Variants of an antibody Fv against a Thermococcus Mrr domain protein

The starting design was an antibody Fv set against a surface made mostly of loops on a type IV restriction endonuclease Mrr domain-containing protein from Thermococcus. All structures and binding effects described here came from prediction, and none from a laboratory measurement.

Target: MEGFKIKIKALTNEIIEISEMMGFKAVKELFTRDGARIDLAILKENEKILAIEFENSYKWIKQRVLYNAIKAHRDGFNRLWIVYPFNNKPLKNSWVGSFIEELGVEIEVVHPKEIGKKLKEFLKSL

Starting design: VH: QVQLVQSGAEVKKPGASVKVSCKAFGYIFTKYYMHWVRQAPGQGLEWVGWIDPEDGKTRYAQKFQGRVTMTRDTSISTAYMELSRLRSDDTAVYYCARALEGDSDKLGSWGQGTMVTVSS VL: DIQMTQSPSSVSASVGDRVTIACQASQYIYDLLNWYQQRPGKAPQLLIYAADVLASGVPSRFSGSGSGTDFTLTINSLQPEDFATYYCQQGLDYPLTFGGGTKLEIK

Structure prediction before any mutation:
Amino acid sequence: MEGFKIKIKALTNEIIEISEMMGFKAVKELFTRDGARIDLAILKENEKILAIEFENSYKWIKQRVLYNAIKAHRDGFNRLWIVYPFNNKPLKNSWVGSFIEELGVEIEVVHPKEIGKKLKEFLKSL
Amino acid sequence: QVQLVQSGAEVKKPGASVKVSCKAFGYIFTKYYMHWVRQAPGQGLEWVGWIDPEDGKTRYAQKFQGRVTMTRDTSISTAYMELSRLRSDDTAVYYCARALEGDSDKLGSWGQGTMVTVSS
Amino acid sequence: DIQMTQSPSSVSASVGDRVTIACQASQYIYDLLNWYQQRPGKAPQLLIYAADVLASGVPSRFSGSGSGTDFTLTINSLQPEDFATYYCQQGLDYPLTFGGGTKLEIK
């Protein structure tokens, strides 16, 4: 847990740096209108581009993904990345899939090692 | 009910290749990773790799990279593992094992095993 | 590669006994630890995953505990069918690796 906390700070700084370098705004700990908190949000002007949540619960990851999807949906995000440090694929053939699909939030699980490259590619494509 | 049925025992000479099959029953074949694990006589378990039957992507343990090829035929719900340039220390029972869920780390259902013997 | 060390390598016990089996990882693996039971002449079967979650159909006399590097499988009130070899396996990183096994024998 402690090693992942340290990595979260470094990853957060990396995401902020990439986003701002590419003309986007990054906001830490964005409060939703119902008082929940999104770990990191990427915005451009009036558009909500990407919600990012850090999760390291192997046992409870599916429940955590569903919860984060609901948070993103209620705050108007259509895209959510779950930064997840384990190699299993929690969304593959998963019971949460149907619930997530109903919300209309596009969800990806992204490994910490790939976040920088993936974010650059995604923001460039916009 | 999930069932994995493997091909019969094989006897091979060093330098040959072997291809073991694993036919799946009772579930949607393409929705679960298929793992291969081997066990030398009197020894423990050794992970060989997995294949995702949906798209054919594979991951191999580094020690087998270059000698193992995992494939599948989705029309008959069958996974294959081929091991080439066989050595005497490849003598083992080879198991296929389906992931417990769609993820890739828990080996829920296992085939009966296929004995591969490599001897001169 | 993450190395998994089991102890003891074998244990003799009687029906009705409580047995504990230890598994140690060479690095921190959180709770990504699975246990398998292999009866003589049979394929392994998943027993416990995520350190402490019993697989479907596994009797409640089995329990798992631990996190990080040190894990324990406990069998309460041994039954005749529990005499088998038990393997731990880490799921954190590739290659997936197993412990060397613990053979549980009838005393």

With each chain numbered sequentially, heavy-chain Asp52 and Glu54 formed salt bridges to target Lys92, and heavy-chain Glu101 paired with target Lys62. Light-chain Tyr30, Leu32 and Leu92 gathered around target Phe86, while light-chain Asp52 paired with target Lys59. Both chains touched target Tyr58.

The first candidate, heavy-chain Asp105Pro, replaced a CDR-H3 aspartate that lay against target Tyr58 and hydrogen-bonded to it. With proline in place, the target was predicted to be engaged far worse than by the starting design. No reliable pose emerged, but proline cannot make that side-chain bond and may have distorted the loop.

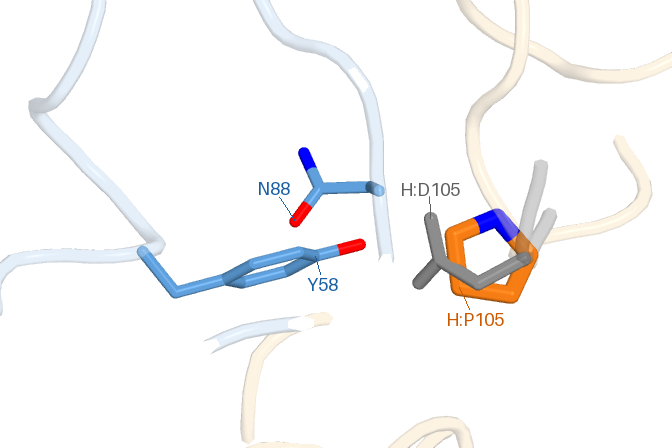
Heavy-chain Asp105Pro, with the old side chain gray, the new one orange, and target Tyr58 and Asn88 blue. Only one of the repeated predictions is pictured each time, with dashes for its possible hydrogen bonds; the discussion ignores those that don't recur across predictions.

Light-chain Tyr30Gly removed a CDR-L1 ring that rested on target Phe86. Introducing it greatly decreased predicted affinity. The complex became uncertain, plausibly because glycine gave up the aromatic contact and loosened the loop.

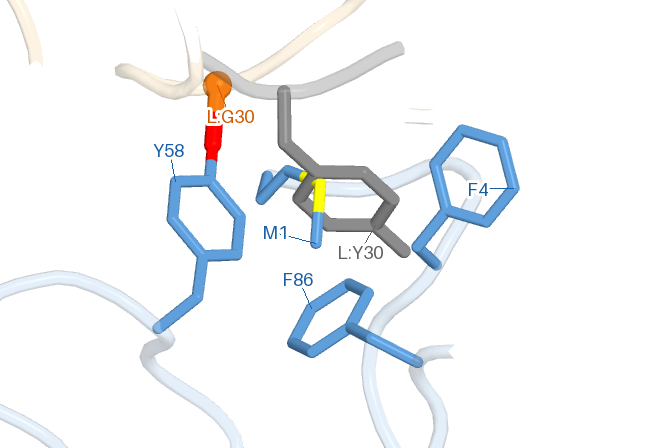
Light-chain Tyr30Gly with target Phe4, Tyr58 and Phe86.

Heavy-chain Glu101Asp shortened the CDR-H3 side chain that formed the salt bridge to target Lys62. Judged against the starting design, its modelled hold was far looser. Its contacts could not be assigned, but since the charge was kept, lost reach seemed the likely cause.

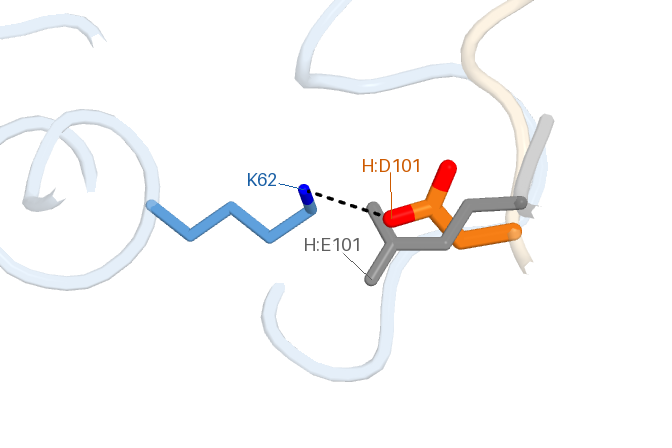
Heavy-chain Glu101Asp with target Lys62.

Next door, heavy-chain Gly102Asp put an acid where glycine had only grazed target Lys92 and Asn93. The computed binding call was a large loss. There was no dependable placement; despite the nearby lysine, the loop may have needed glycine's small size or flexibility.

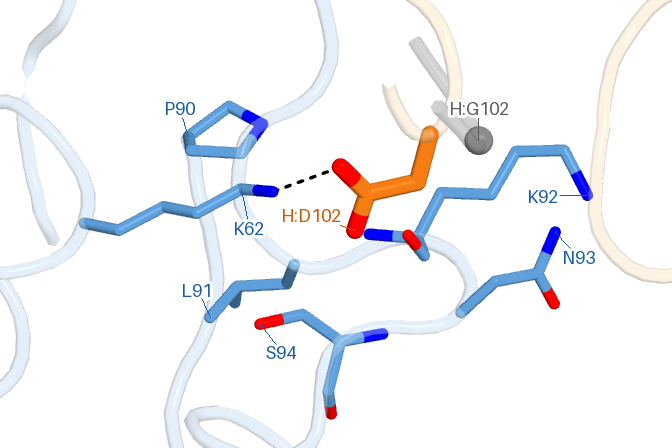
Heavy-chain Gly102Asp with target Lys62, Lys92 and Asn93.

Heavy-chain Asp52Tyr exchanged a CDR-H2 salt-bridge partner of target Lys92 for an aromatic ring. This variant was predicted to bind far worse. It found no settled position, and a bulky neutral ring was presumably a poor substitute for a compact carboxylate beside lysine.

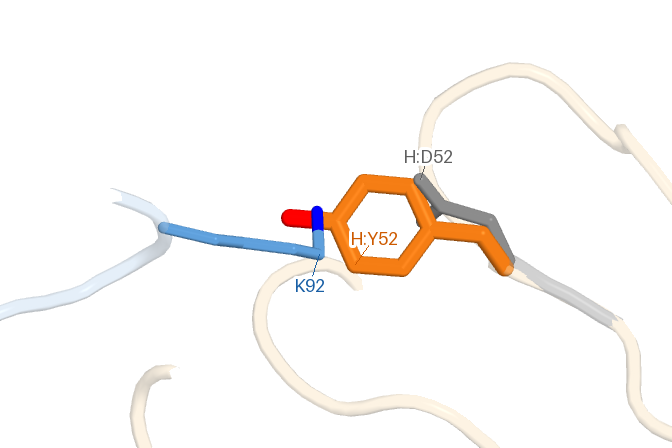
Heavy-chain Asp52Tyr laid onto the earlier design's pose, with target Lys92.

Heavy-chain Gly102Leu returned to the glycine skimming target Lys92 and Asn93, this time with a hydrophobic side chain. With leucine there, modelled engagement was far worse than in the starting design, and the pose was unresolved. That aspartate and leucine fared alike suggested a limit of space or backbone geometry rather than polarity.

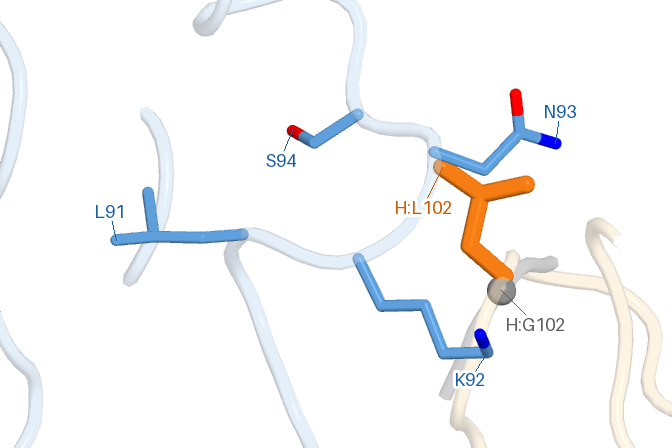
Heavy-chain Gly102Leu laid onto the earlier design's pose, with target Leu91 through Ser94.

Heavy-chain Asp103Tyr altered the CDR-H3 residue lying against target Asn88 and Lys89. The edit sharply decreased predicted affinity. No trustworthy contacts could be read, though the ring may have crowded this loop while removing a charge suited to the nearby lysine.

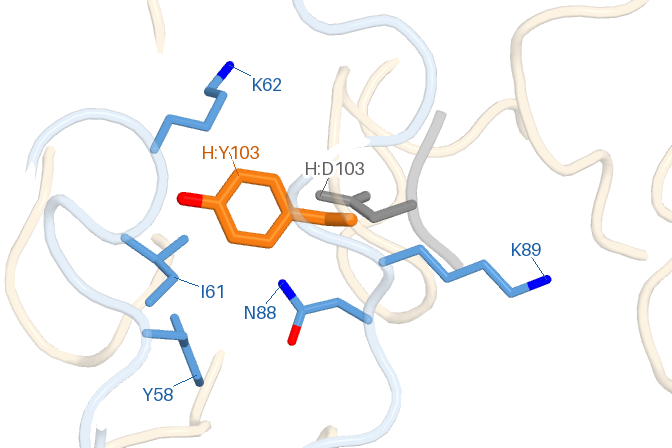
Heavy-chain Asp103Tyr with target Tyr58, Asn88 and Lys89.

Heavy-chain Asp105Lys reversed the charge of the residue hydrogen-bonded to target Tyr58. Against the starting design, its predicted hold was far looser, with no clear docking arrangement. As with proline, losing aspartate's hydrogen-bond acceptor may have mattered, and positive charge probably suited this lysine-rich surface poorly.

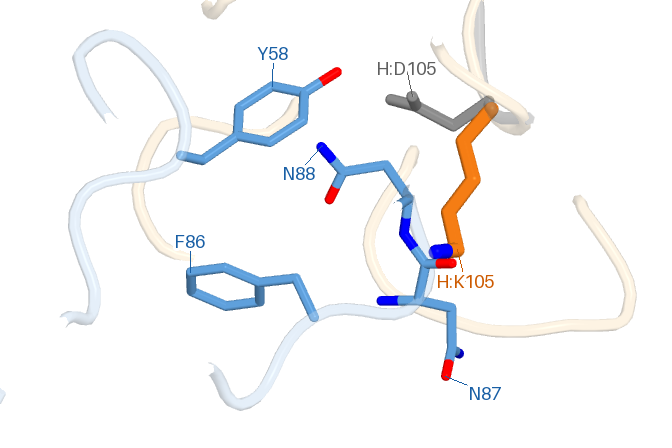
Heavy-chain Asp105Lys laid onto the earlier design's pose, with target Tyr58, Phe86 and Asn88.

Light-chain Asp31Phe changed a CDR-L1 residue in marginal contact with target Tyr58 and Lys59. The prediction was a large loss of binding, so the starting design remained the current lead. The variant's placement was unreliable, and the faint original contacts did not explain so large an effect.

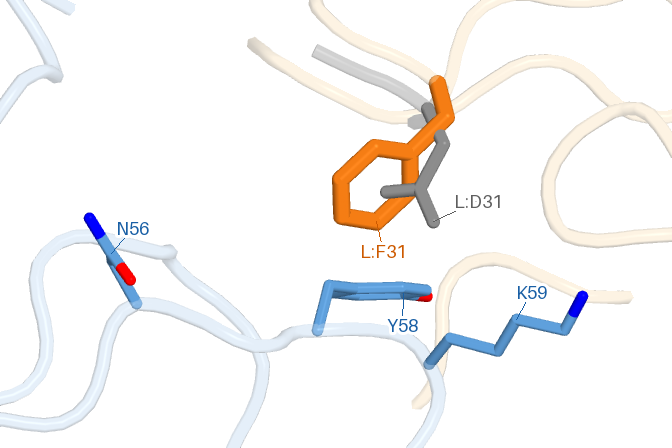
Light-chain Asp31Phe with target Asn56, Tyr58 and Lys59.

Light-chain Leu32Ala trimmed a CDR-L1 side chain pressed against target Tyr58 and Phe86. The variant was predicted to bind better and became the current lead. Alanine still touched both rings. Elsewhere, light-chain Gln27 met target Phe4, light-chain Tyr28 met target Lys5, and light-chain Tyr30 hydrogen-bonded to the backbone of target Ile6. The smaller residue probably let the whole loop settle closer.

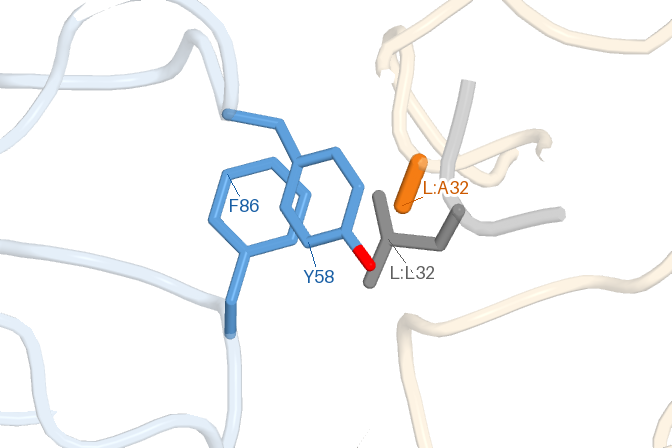
Light-chain Leu32Ala with target Tyr58 and Phe86.

On that background, light-chain Ala32Trp placed an indole where alanine met target Tyr58 and Phe86. With tryptophan in place, predicted engagement was far worse than in the current lead, and alanine stayed. No convincing pose formed, consistent with too little room beside the target's rings.

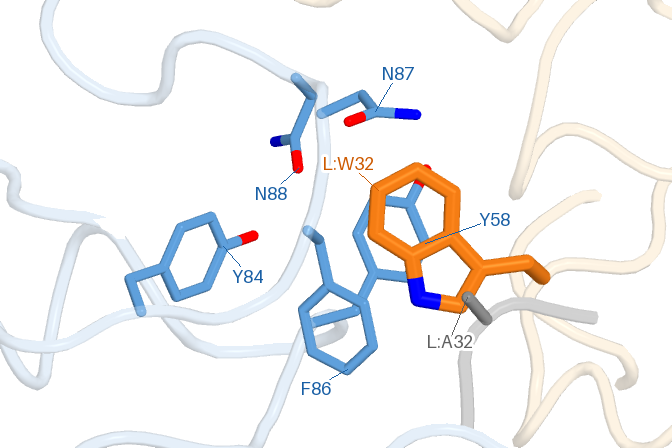
Light-chain Ala32Trp with target Tyr58, Tyr84 and Phe86.

Heavy-chain Glu101Gln neutralized the salt-bridge partner of target Lys62 while keeping its length. Introducing it left predicted affinity about unchanged, and it was not carried forward. Glutamine hydrogen-bonded to the same lysine. Taken with the aspartate variant, this suggested that reach mattered more than charge here.

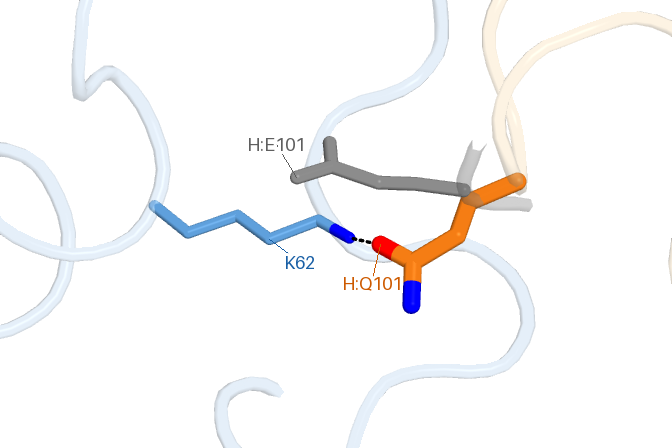
Heavy-chain Glu101Gln with target Lys62.

Light-chain Val53Ser replaced a CDR-L2 valine that, in the current lead, leaned on target Lys59 and Trp60. Judged against that lead, its modelled hold was firmer, and the edit was kept alongside light-chain Leu32Ala. Serine only brushed target Lys59, so the contacts did not explain the gain. A small polar group may simply have sat more comfortably beside the charged side chain.

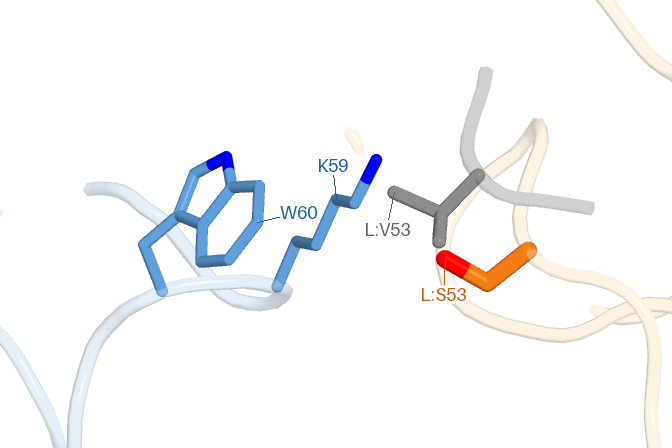
Light-chain Val53Ser with target Lys59 and Trp60.

Heavy-chain Tyr33Arg replaced the CDR-H1 ring lying along target Lys92. The computed call was a large loss, and tyrosine was retained. Arginine made no lasting target contact, perhaps because the lysine repelled it. The light chain's contacts shifted too: its Gln27 touched target Gly3, and its Asp31 traded a hydrogen bond to the backbone of target Lys59 for one to target Ser57.

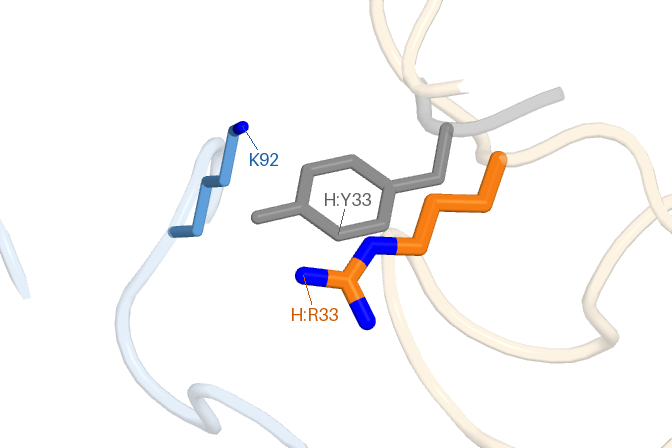
Heavy-chain Tyr33Arg with target Lys92.

Light-chain Ala32Gly removed the methyl group touching target Tyr58 and Phe86. This variant was predicted to bind better than the current lead and replaced it. Glycine scarcely reached either ring, but light-chain Asp31 gained contact with target Ser57, and light-chain Leu92 with target Pro85. Across tryptophan, leucine, alanine and glycine, smaller ranked better, probably because it let neighboring residues approach the target.

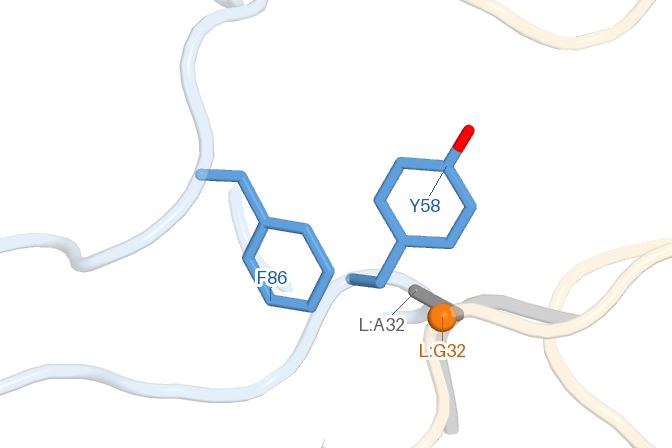
Light-chain Ala32Gly with target Tyr58 and Phe86.

The best design in the series thus differed from the start by light-chain Leu32Gly and Val53Ser. It was predicted to bind far better than the start, with a confidently modelled interface.

Final design: VH: QVQLVQSGAEVKKPGASVKVSCKAFGYIFTKYYMHWVRQAPGQGLEWVGWIDPEDGKTRYAQKFQGRVTMTRDTSISTAYMELSRLRSDDTAVYYCARALEGDSDKLGSWGQGTMVTVSS VL: DIQMTQSPSSVSASVGDRVTIACQASQYIYDGLNWYQQRPGKAPQLLIYAADSLASGVPSRFSGSGSGTDFTLTINSLQPEDFATYYCQQGLDYPLTFGGGTKLEIK

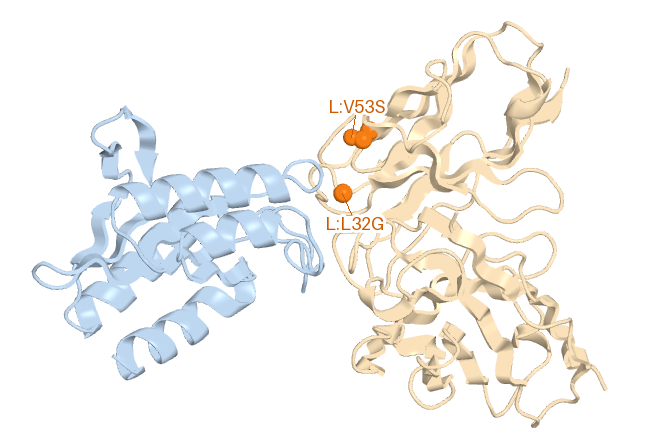
The whole final complex, with the target pale blue, the binder pale orange, and the changes light-chain Leu32Gly and Val53Ser as orange spheres.

The predictions favored a binder that met the target's lysines with acidic or polar groups: heavy-chain Asp52 and Glu54 at target Lys92, supported by the ring of heavy-chain Tyr33; light-chain Asp52 at target Lys59; and glutamate or glutamine at heavy-chain 101, long enough to reach target Lys62. They also favored a close-fitting CDR-L1, with light-chain Tyr30 spanning target Lys5, Ile6, Asn56, Pro85 and Phe86, and light-chain Asp31 bonded to the backbone of target Tyr58 and Lys59. Glycine ranked best at light-chain 32, and serine outranked valine at light-chain 53.

In CDR-H3 they favored keeping heavy-chain Gly102, Asp103 and Asp105, although the last was not among the final design's main contacts. They disfavored bulk at light-chain 32, a shorter side chain at heavy-chain 101, loss of the ring at light-chain 30, aromatic replacements for interface aspartates, and added positive charge facing this lysine-rich surface.